Minibinder design against a Flavobacterium nucleotidyl transferase domain protein

The target is a polymerase nucleotidyl transferase domain-containing protein from Flavobacterium.

Target sequence: MEVNIINEIKTIAERYCDHSFFVFGSYITNGKTYGDIDILIIYKTIDHIEQIRRDFQKINSYEIFHLMFLSYEEEEEIKFIKKVEAVDISGNWQL

Starting binder, the first template: QEFLRFRRRQAIEILIDLYRRYIKRKGPSPRAARIAEQIVYFAIKSGNPKLIEEAIDYLEEALQQ

Modelled complex:
Amino acid sequence: MEVNIINEIKTIAERYCDHSFFVFGSYITNGKTYGDIDILIIYKTIDHIEQIRRDFQKINSYEIFHLMFLSYEEEEEIKFIKKVEAVDISGNWQL
Amino acid sequence: QEFLRFRRRQAIEILIDLYRRYIKRKGPSPRAARIAEQIVYFAIKSGNPKLIEEAIDYLEEALQQ
Repeated sequence: MEVNIINEIKTIAERYCDHSFFVFGSYITNGKTYGDIDILIIYKTIDHIEQIRRDFQKINSYEIFHLMFLSYEEEEEIKFIKKVEAVDISGNWQL
Repeated sequence: QEFLRFRRRQAIEILIDLYRRYIKRKGPSPRAARIAEQIVYFAIKSGNPKLIEEAIDYLEEALQQ
């Protein structure tokens, strides 16, 4: 099942090519998704945050998504991606 | 799962660190409030009452003028 969910997240990410999408938590460490899925979005434009939330709400899945938003500057400062070993699913991240 | 719970707590702690750095630098502001709101969101999902209370305190601080 997990491949279909990852593909749906990638489809959303393609709509926002200047944003970077990551999965973090235990789901990605085992290569499988179970229950709640934590998604990190690194945004360049704050205007897209609400549309991204709506796009995730439309995924017809028993999975629950928890979205965290950081700007590129905020991520550069705190290094969230490295600290939680988040996995890039958009392919847009430089570091 | 124990591993999942650990990662979510770690994520909340990182957001708190970002909030504390930002509030110290800039004080109450819409940006600080947006960070604090996310801390509240994830604290609620954690189910930890003490963490929720702490997160609400951050949000109240961020909204001061």

Every structure and binding effect here is a computed prediction, not a measurement.

Round 1. Leu4→Ala + Arg21→Gln + Arg25→Gln + Ile35→Asn is predicted to weaken binding. In the binder's first helix, Arg21 rests against target Glu77 and Arg25 forms a salt bridge with it. Neither neutral glutamine holds a contact, which may explain the decline. The pose shifts, and although Ala4 meets target Phe24 and Ser26 and Asn35 hydrogen-bonds to target Glu74, the template stays.

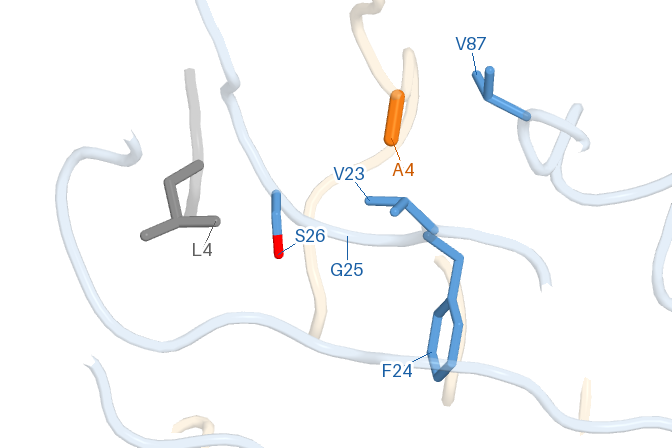
Leu4→Ala near target Phe24, Gly25 and Ser26, with the old binder superposed on the new pose, the old side chain gray, the new one orange and target residues blue. Throughout, dashed lines are the polar contacts of just the one model drawn; a bond that most other predictions lack is treated as absent in the text.

Round 2. Gln1→Ser + Arg8→Tyr + Ile14→Ala + Arg21→Lys scores above the template and replaces it. Lys21 adds a salt bridge to target Glu77, while Tyr8 gives up arginine's bridge to target Asp38. The smaller Ala14 still touches target Ile78 and Lys83, but not Phe80. As the pose shifts, binder Leu15 reaches Phe80, binder Tyr22 hydrogen-bonds to target Glu74, and binder Arg25 loses its bridge. No single mutation can be credited.

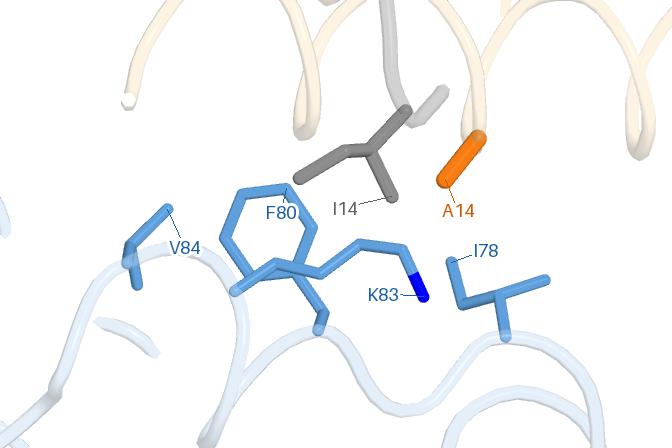
Ile14→Ala beside target Ile78, Phe80, Lys83 and Val84.

Round 3. With Glu13→Arg + Ala14→Leu + Lys21→Arg + Glu53→Lys, predicted affinity is essentially unchanged, so the template is kept. Leu14 reaches target Phe80, but binder Phe42 loses contact with that ring, perhaps an even trade. Arg21 preserves the salt bridge to target Glu77, suggesting that either positive side chain serves. Binder positions 13 and 53 make no lasting contact before or after.

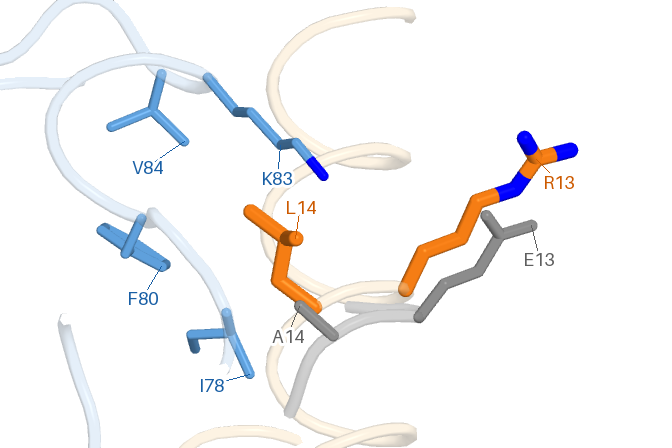
Ala14→Leu and Glu13→Arg, with target Ile78, Phe80, Lys83 and Val84.

Round 4. For Gln10→Ser + Leu15→Gln + Leu18→Ala + Lys45→Ile, predicted binding is much weaker, and no reliable binding mode emerges. In the template, Leu15 lies against target Met68 and Phe80, and Leu18 against target Glu74 and Ile78. Making one leucine polar and shortening the other probably undermines a hydrophobic core of the interface.

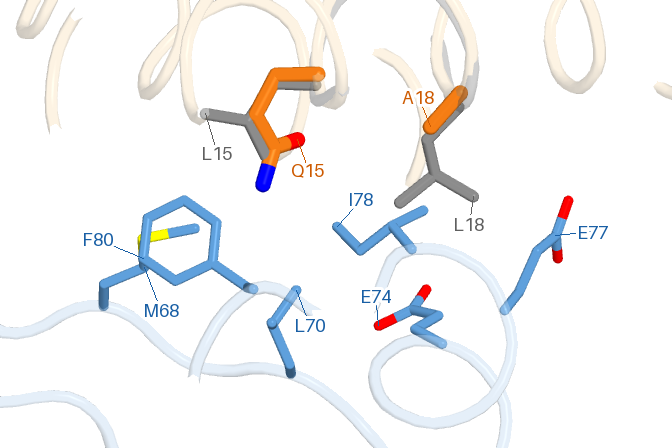
Leu15→Gln and Leu18→Ala overlaid on the template pose, near target Met68, Glu74, Ile78 and Phe80.

Round 5. Tyr8→Lys + Ala11→Glu + Leu18→Ser + Tyr41→Glu scores far below the template, with no dependable pose. Tyr41, in the binder's second helix, normally hydrogen-bonds to target Asp36 and Asp38 and leans on His66. Glutamate there would likely be repelled by both aspartates. Glu11 would also put a charge against target Phe80, and Ser18 removes a hydrophobic contact with target Ile78.

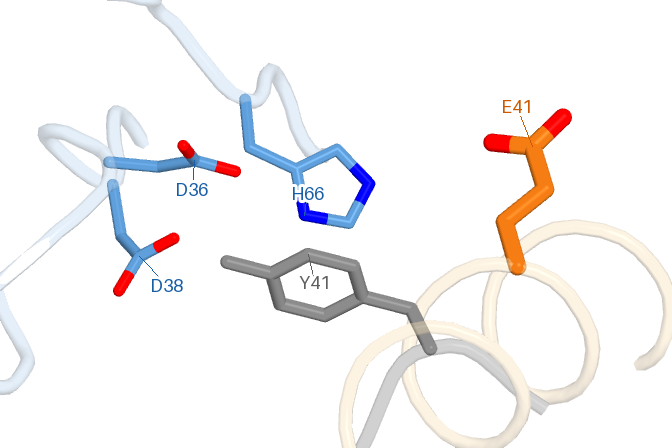
Tyr41→Glu beside target Asp36, Asp38 and His66.

Round 6. Under Ala11→Lys + Ala14→Phe + Leu18→His + Tyr41→Met, predicted affinity falls sharply and the binder's placement becomes uncertain. Methionine lacks the hydroxyl that Tyr41 offers target Asp36 and Asp38. The other mutations bring bulk or polarity to the target's Ile78 and Phe80 patch, where two alanines and a leucine sat, so crowding is also plausible.

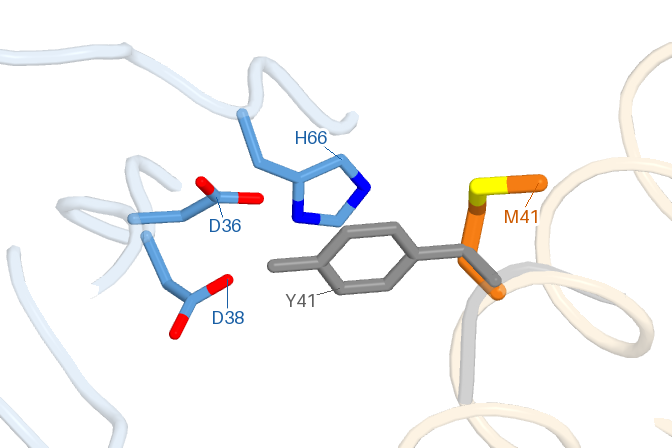
Tyr41→Met overlaid on the template pose, with target Asp36, Asp38 and His66.

Round 7. Tyr8→Lys + Ala11→Pro + Tyr22→Phe + Gln38→Asn is far inferior by the score. Asn38 keeps glutamine's hydrogen bond to target His66 and its contact with Met68. Phe22, lacking a hydroxyl, loses target Glu74 altogether. Pro11 touches target Phe80 and Val84, but proline has no backbone amide hydrogen and may distort the first helix.

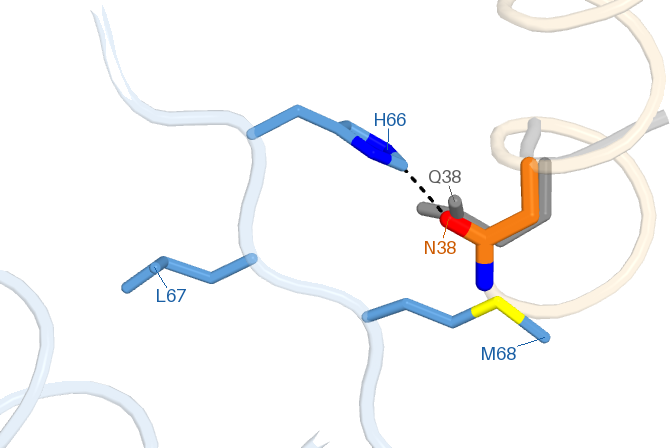
Gln38→Asn beside target His66, Leu67 and Met68.

Round 8. Ala11→Arg + Leu15→Phe + Leu18→Phe + Arg31→Ser is predicted to weaken binding greatly, leaving no trustworthy pose. Binder Arg31 ordinarily forms a salt bridge with target Glu74 and a hydrogen bond to the backbone of Phe69, and serine is probably too short for either. The three larger side chains may also overfill the space around target Ile78 and Phe80.

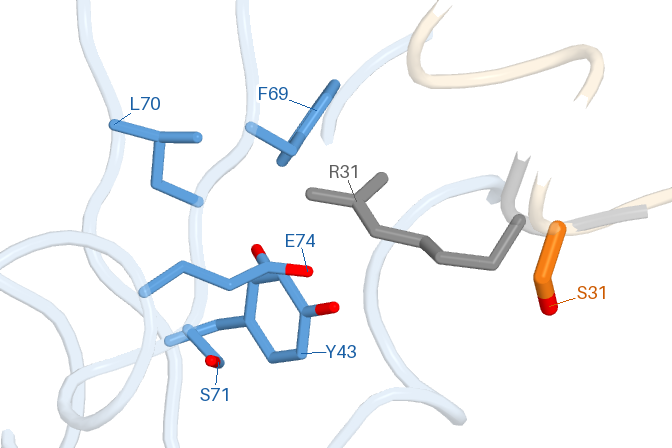
Arg31→Ser overlaid on the template pose, near target Tyr43, Phe69 and Glu74.

Round 9. Tyr22→Asn + Arg34→Leu + Ile35→Tyr + Tyr41→Thr lowers predicted affinity steeply. Thr41 still touches target His66 but no longer bonds to Asp36 or Asp38, and Asn22 loses target Glu74. Tyr35 supplies a new hydrogen bond to Glu74, and Leu34 removes a positive charge near target Arg53. These apparent gains do not seem to compensate for the original tyrosines.

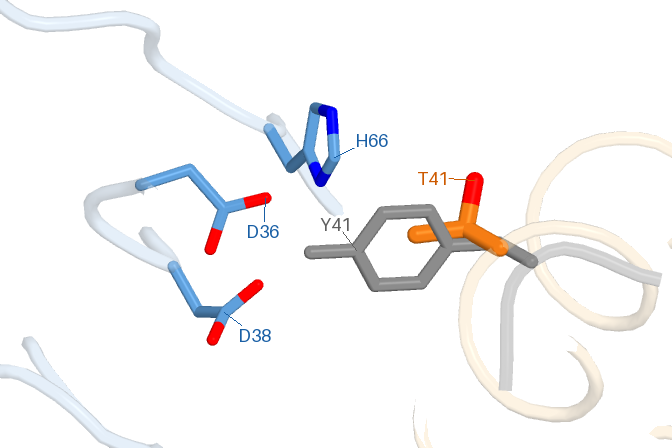
Tyr41→Thr with target Asp36, Asp38 and His66.

Round 10. With Leu4→Tyr + Arg7→Gln + Tyr41→His + Phe42→Val, predicted binding is weaker. Tyr4 gains contact with target Gly25 and Thr29, while Gln7 loses the salt bridge to target Glu85. His41 hydrogen-bonds to target His66 instead of the aspartates. Phe42 had spanned target Phe24, His66, Met68 and Phe80, whereas valine only grazes Met68, a likely cost in buried hydrophobic surface.

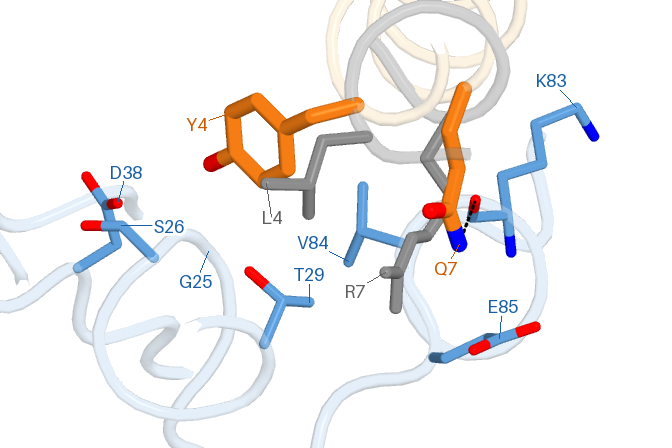
Arg7→Gln and Leu4→Tyr near target Gly25, Thr29, Val84 and Glu85.

Round 11. Gln10→Arg + Ala11→Ile + Tyr41→Arg + Phe42→Asp scores far below the template, and the complex cannot be modelled with confidence. Arg41 could in principle pair with target Asp36 and Asp38. However, Asp42 would bury a charge among target Phe24, Met68 and Phe80, and branched Ile11 may not fit where alanine meets Phe80.

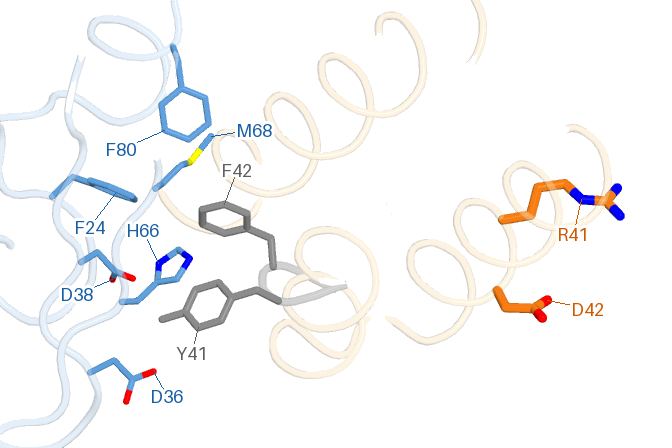
Tyr41→Arg and Phe42→Asp overlaid on the template pose, among target Phe24, Asp36, Asp38, His66, Met68 and Phe80.

Round 12. Predicted affinity for Tyr8→Ala + Ala11→Pro + Lys21→Leu + Arg31→Phe falls a long way. Leu21 forfeits the salt bridge to target Glu77, and Phe31 loses both of arginine's polar contacts. Binder Arg34 takes over at target Glu74 and the Phe69 backbone, yet this does not rescue the design. Pro11 again contacts target Phe80 and Val84, possibly at the helix's expense.

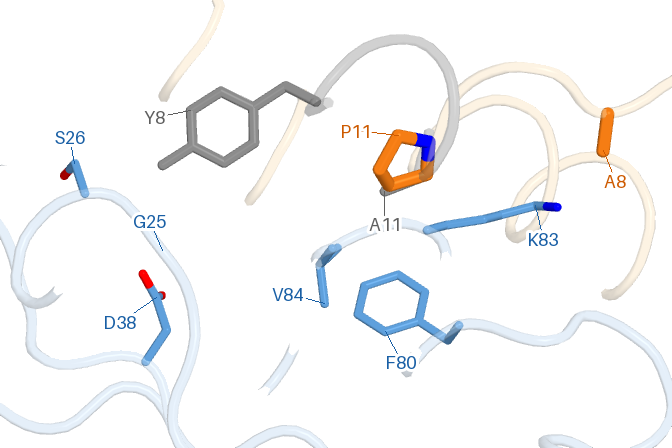
Ala11→Pro and Tyr8→Ala near target Gly25, Ser26, Phe80, Lys83 and Val84.

Round 13. Leu4→Val + Lys21→Glu + Gln38→Arg + Tyr41→Met is predicted to weaken binding severely, and no convincing pose is found. Glu21 turns an attraction to target Glu77 into a probable repulsion. Met41 cannot reproduce tyrosine's bonds to the target aspartates, and Arg38 puts a long, charged side chain where glutamine fitted against target His66 and Met68.

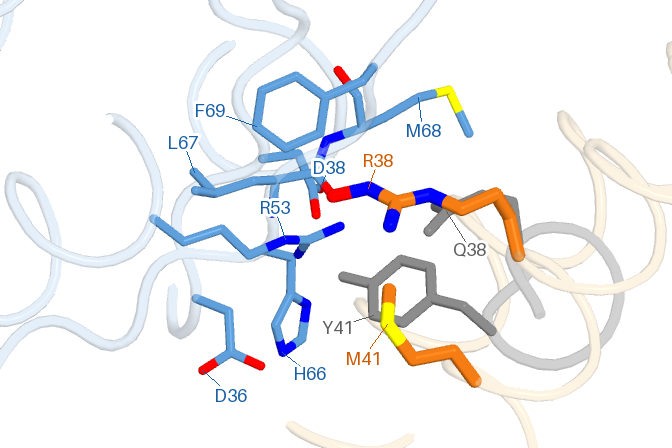
Gln38→Arg and Tyr41→Met near target Asp36, Asp38, His66 and Met68.

Round 14. By the score, Tyr8→Gln + Gln10→Met + Leu18→Phe + Tyr41→Met is greatly inferior. Phe18 keeps leucine's contacts with target Glu74 and Ile78 and adds Glu77. Meanwhile binder Lys21 loses Glu77 and binder Ala14 loses Ile78, so the ring may be displacing its neighbors. Met41 retains target His66 but drops the hydrogen bonds to Asp36 and Asp38.

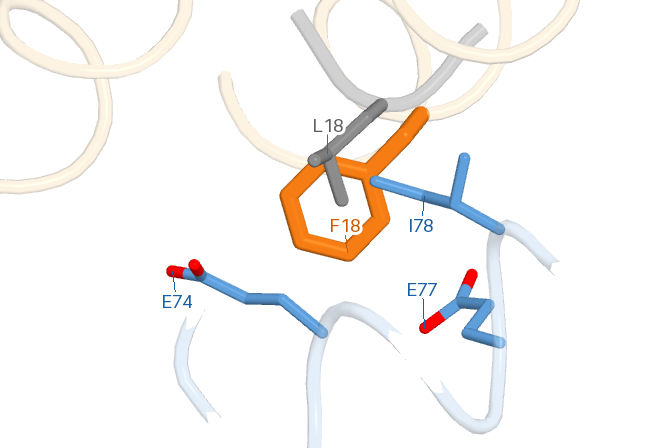
Leu18→Phe against target Glu74, Glu77 and Ile78.

Round 15. Arg7→Tyr + Arg31→Gln + Arg34→Lys + Phe42→Ala gives much weaker predicted binding. Tyr7 stays against target Val84 and swaps the salt bridge with Glu85 for a hydrogen bond. Gln31 and Ala42 both lose their hold on the target, and the pose shifts. Lys34 picks up target Glu74 and Tyr43, but nothing appears to replace Phe42's broad hydrophobic contact.

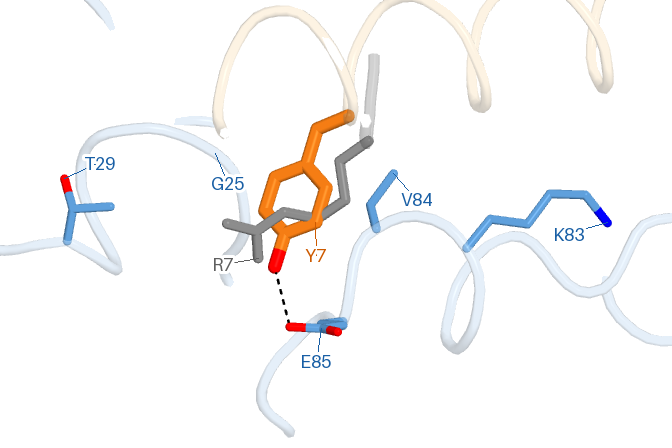
Arg7→Tyr beside target Lys83, Val84 and Glu85.

Round 16. Leu4→Ala + Arg7→Thr + Gln38→Tyr + Glu53→Lys scores about level with the template, which is retained. Thr7 keeps target Val84 but gives up Glu85, suggesting that this salt bridge is dispensable. Tyr38 exchanges the hydrogen bond to target His66 for one to the Phe69 backbone, and lies against Met68 and Phe69. Ala4 and Lys53 have no stable target contacts.

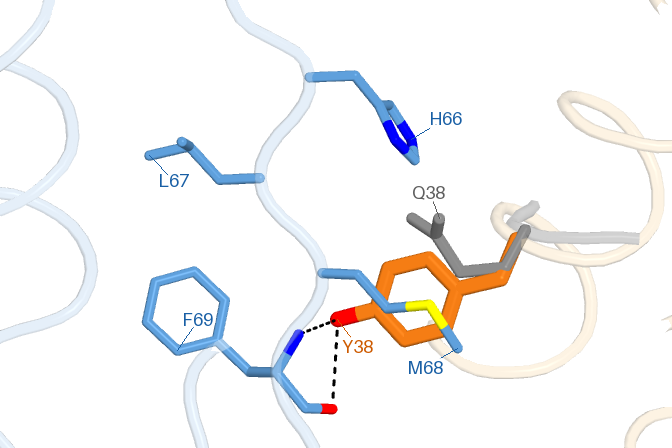
Gln38→Tyr with target His66, Leu67, Met68 and Phe69.

Round 17. Leu4→Ala + Arg7→Thr + Ile12→Thr + Val40→Leu is predicted to strengthen binding and becomes the template. Ala4 settles against target Ser26, and Thr7 keeps target Val84. Binder Tyr8 gains hydrogen bonds to Ser26, and binder Ser1 one to target Asn30, although binder Ala14 and Lys21 lose some contacts. Smaller side chains may let the helix's start sit closer, but Ala4 and Thr7 brought no net gain in round 16. Thr12 and Leu40 have no lasting target contact, so the contacts leave their role unexplained.

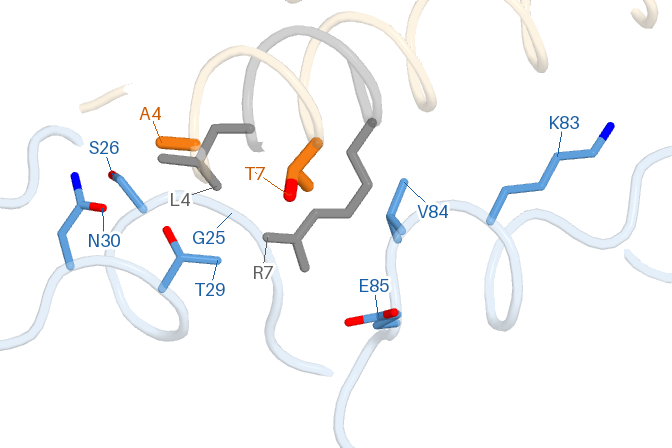
Arg7→Thr and Leu4→Ala near target Ser26, Asn30, Val84 and Glu85.

The best design overall carries the mutations of rounds 2 and 17. It scores far above the starting binder, and its interface is modelled with confidence.

Final binder: SEFARFTYRQATEALIDLYRKYIKRKGPSPRAARIAEQILYFAIKSGNPKLIEEAIDYLEEALQQ

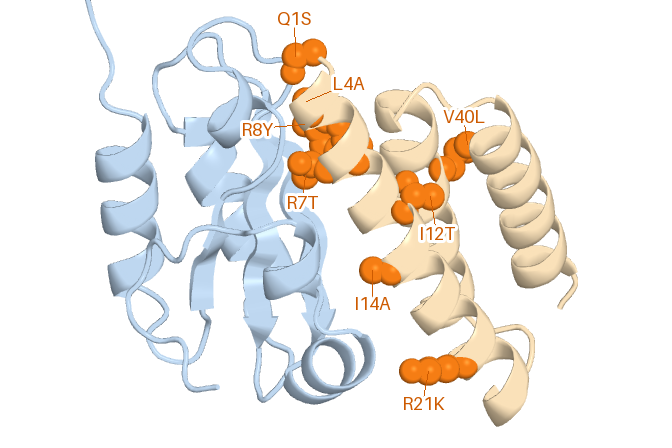
The final complex, with the target pale blue, the binder pale orange and side chains that differ from the start as orange spheres.

Because mutations always came in groups, what this target wants at each position is an inference. The predictions favor a closely fitted hydrophobic center: binder Ala11 against target Phe80, Leu15 against Met68 and Phe80, Leu18 against Ile78, and Phe42 across Phe24, His66 and Met68. Every variant altering one of these four binder residues scores lower, even with a hydrophobic replacement. Binder position 14 appears to accept alanine or leucine.

Around that center, the predictions favor hydrogen-bond donors and positive charges facing the target's acidic residues. Binder Tyr41 meets target Asp36, Tyr8 meets Ser26 and Asp38, and Tyr22 and Arg31 share Glu74. In the final model, binder Lys45 also pairs with target Asp38, and Arg25 with Glu77. Lysine or arginine suits binder position 21, and glutamine or tyrosine seems acceptable at 38. Small residues at binder positions 4 and 7 are compatible with the best score, without any bridge to target Glu85.

The predictions argue against proline or bulk at binder position 11, charged or polar residues in the hydrophobic center, and acidic residues facing the target's carboxylates. They also disfavor giving up binder Tyr22, Arg31 or Tyr41, even when a neighbor supplies a substitute contact.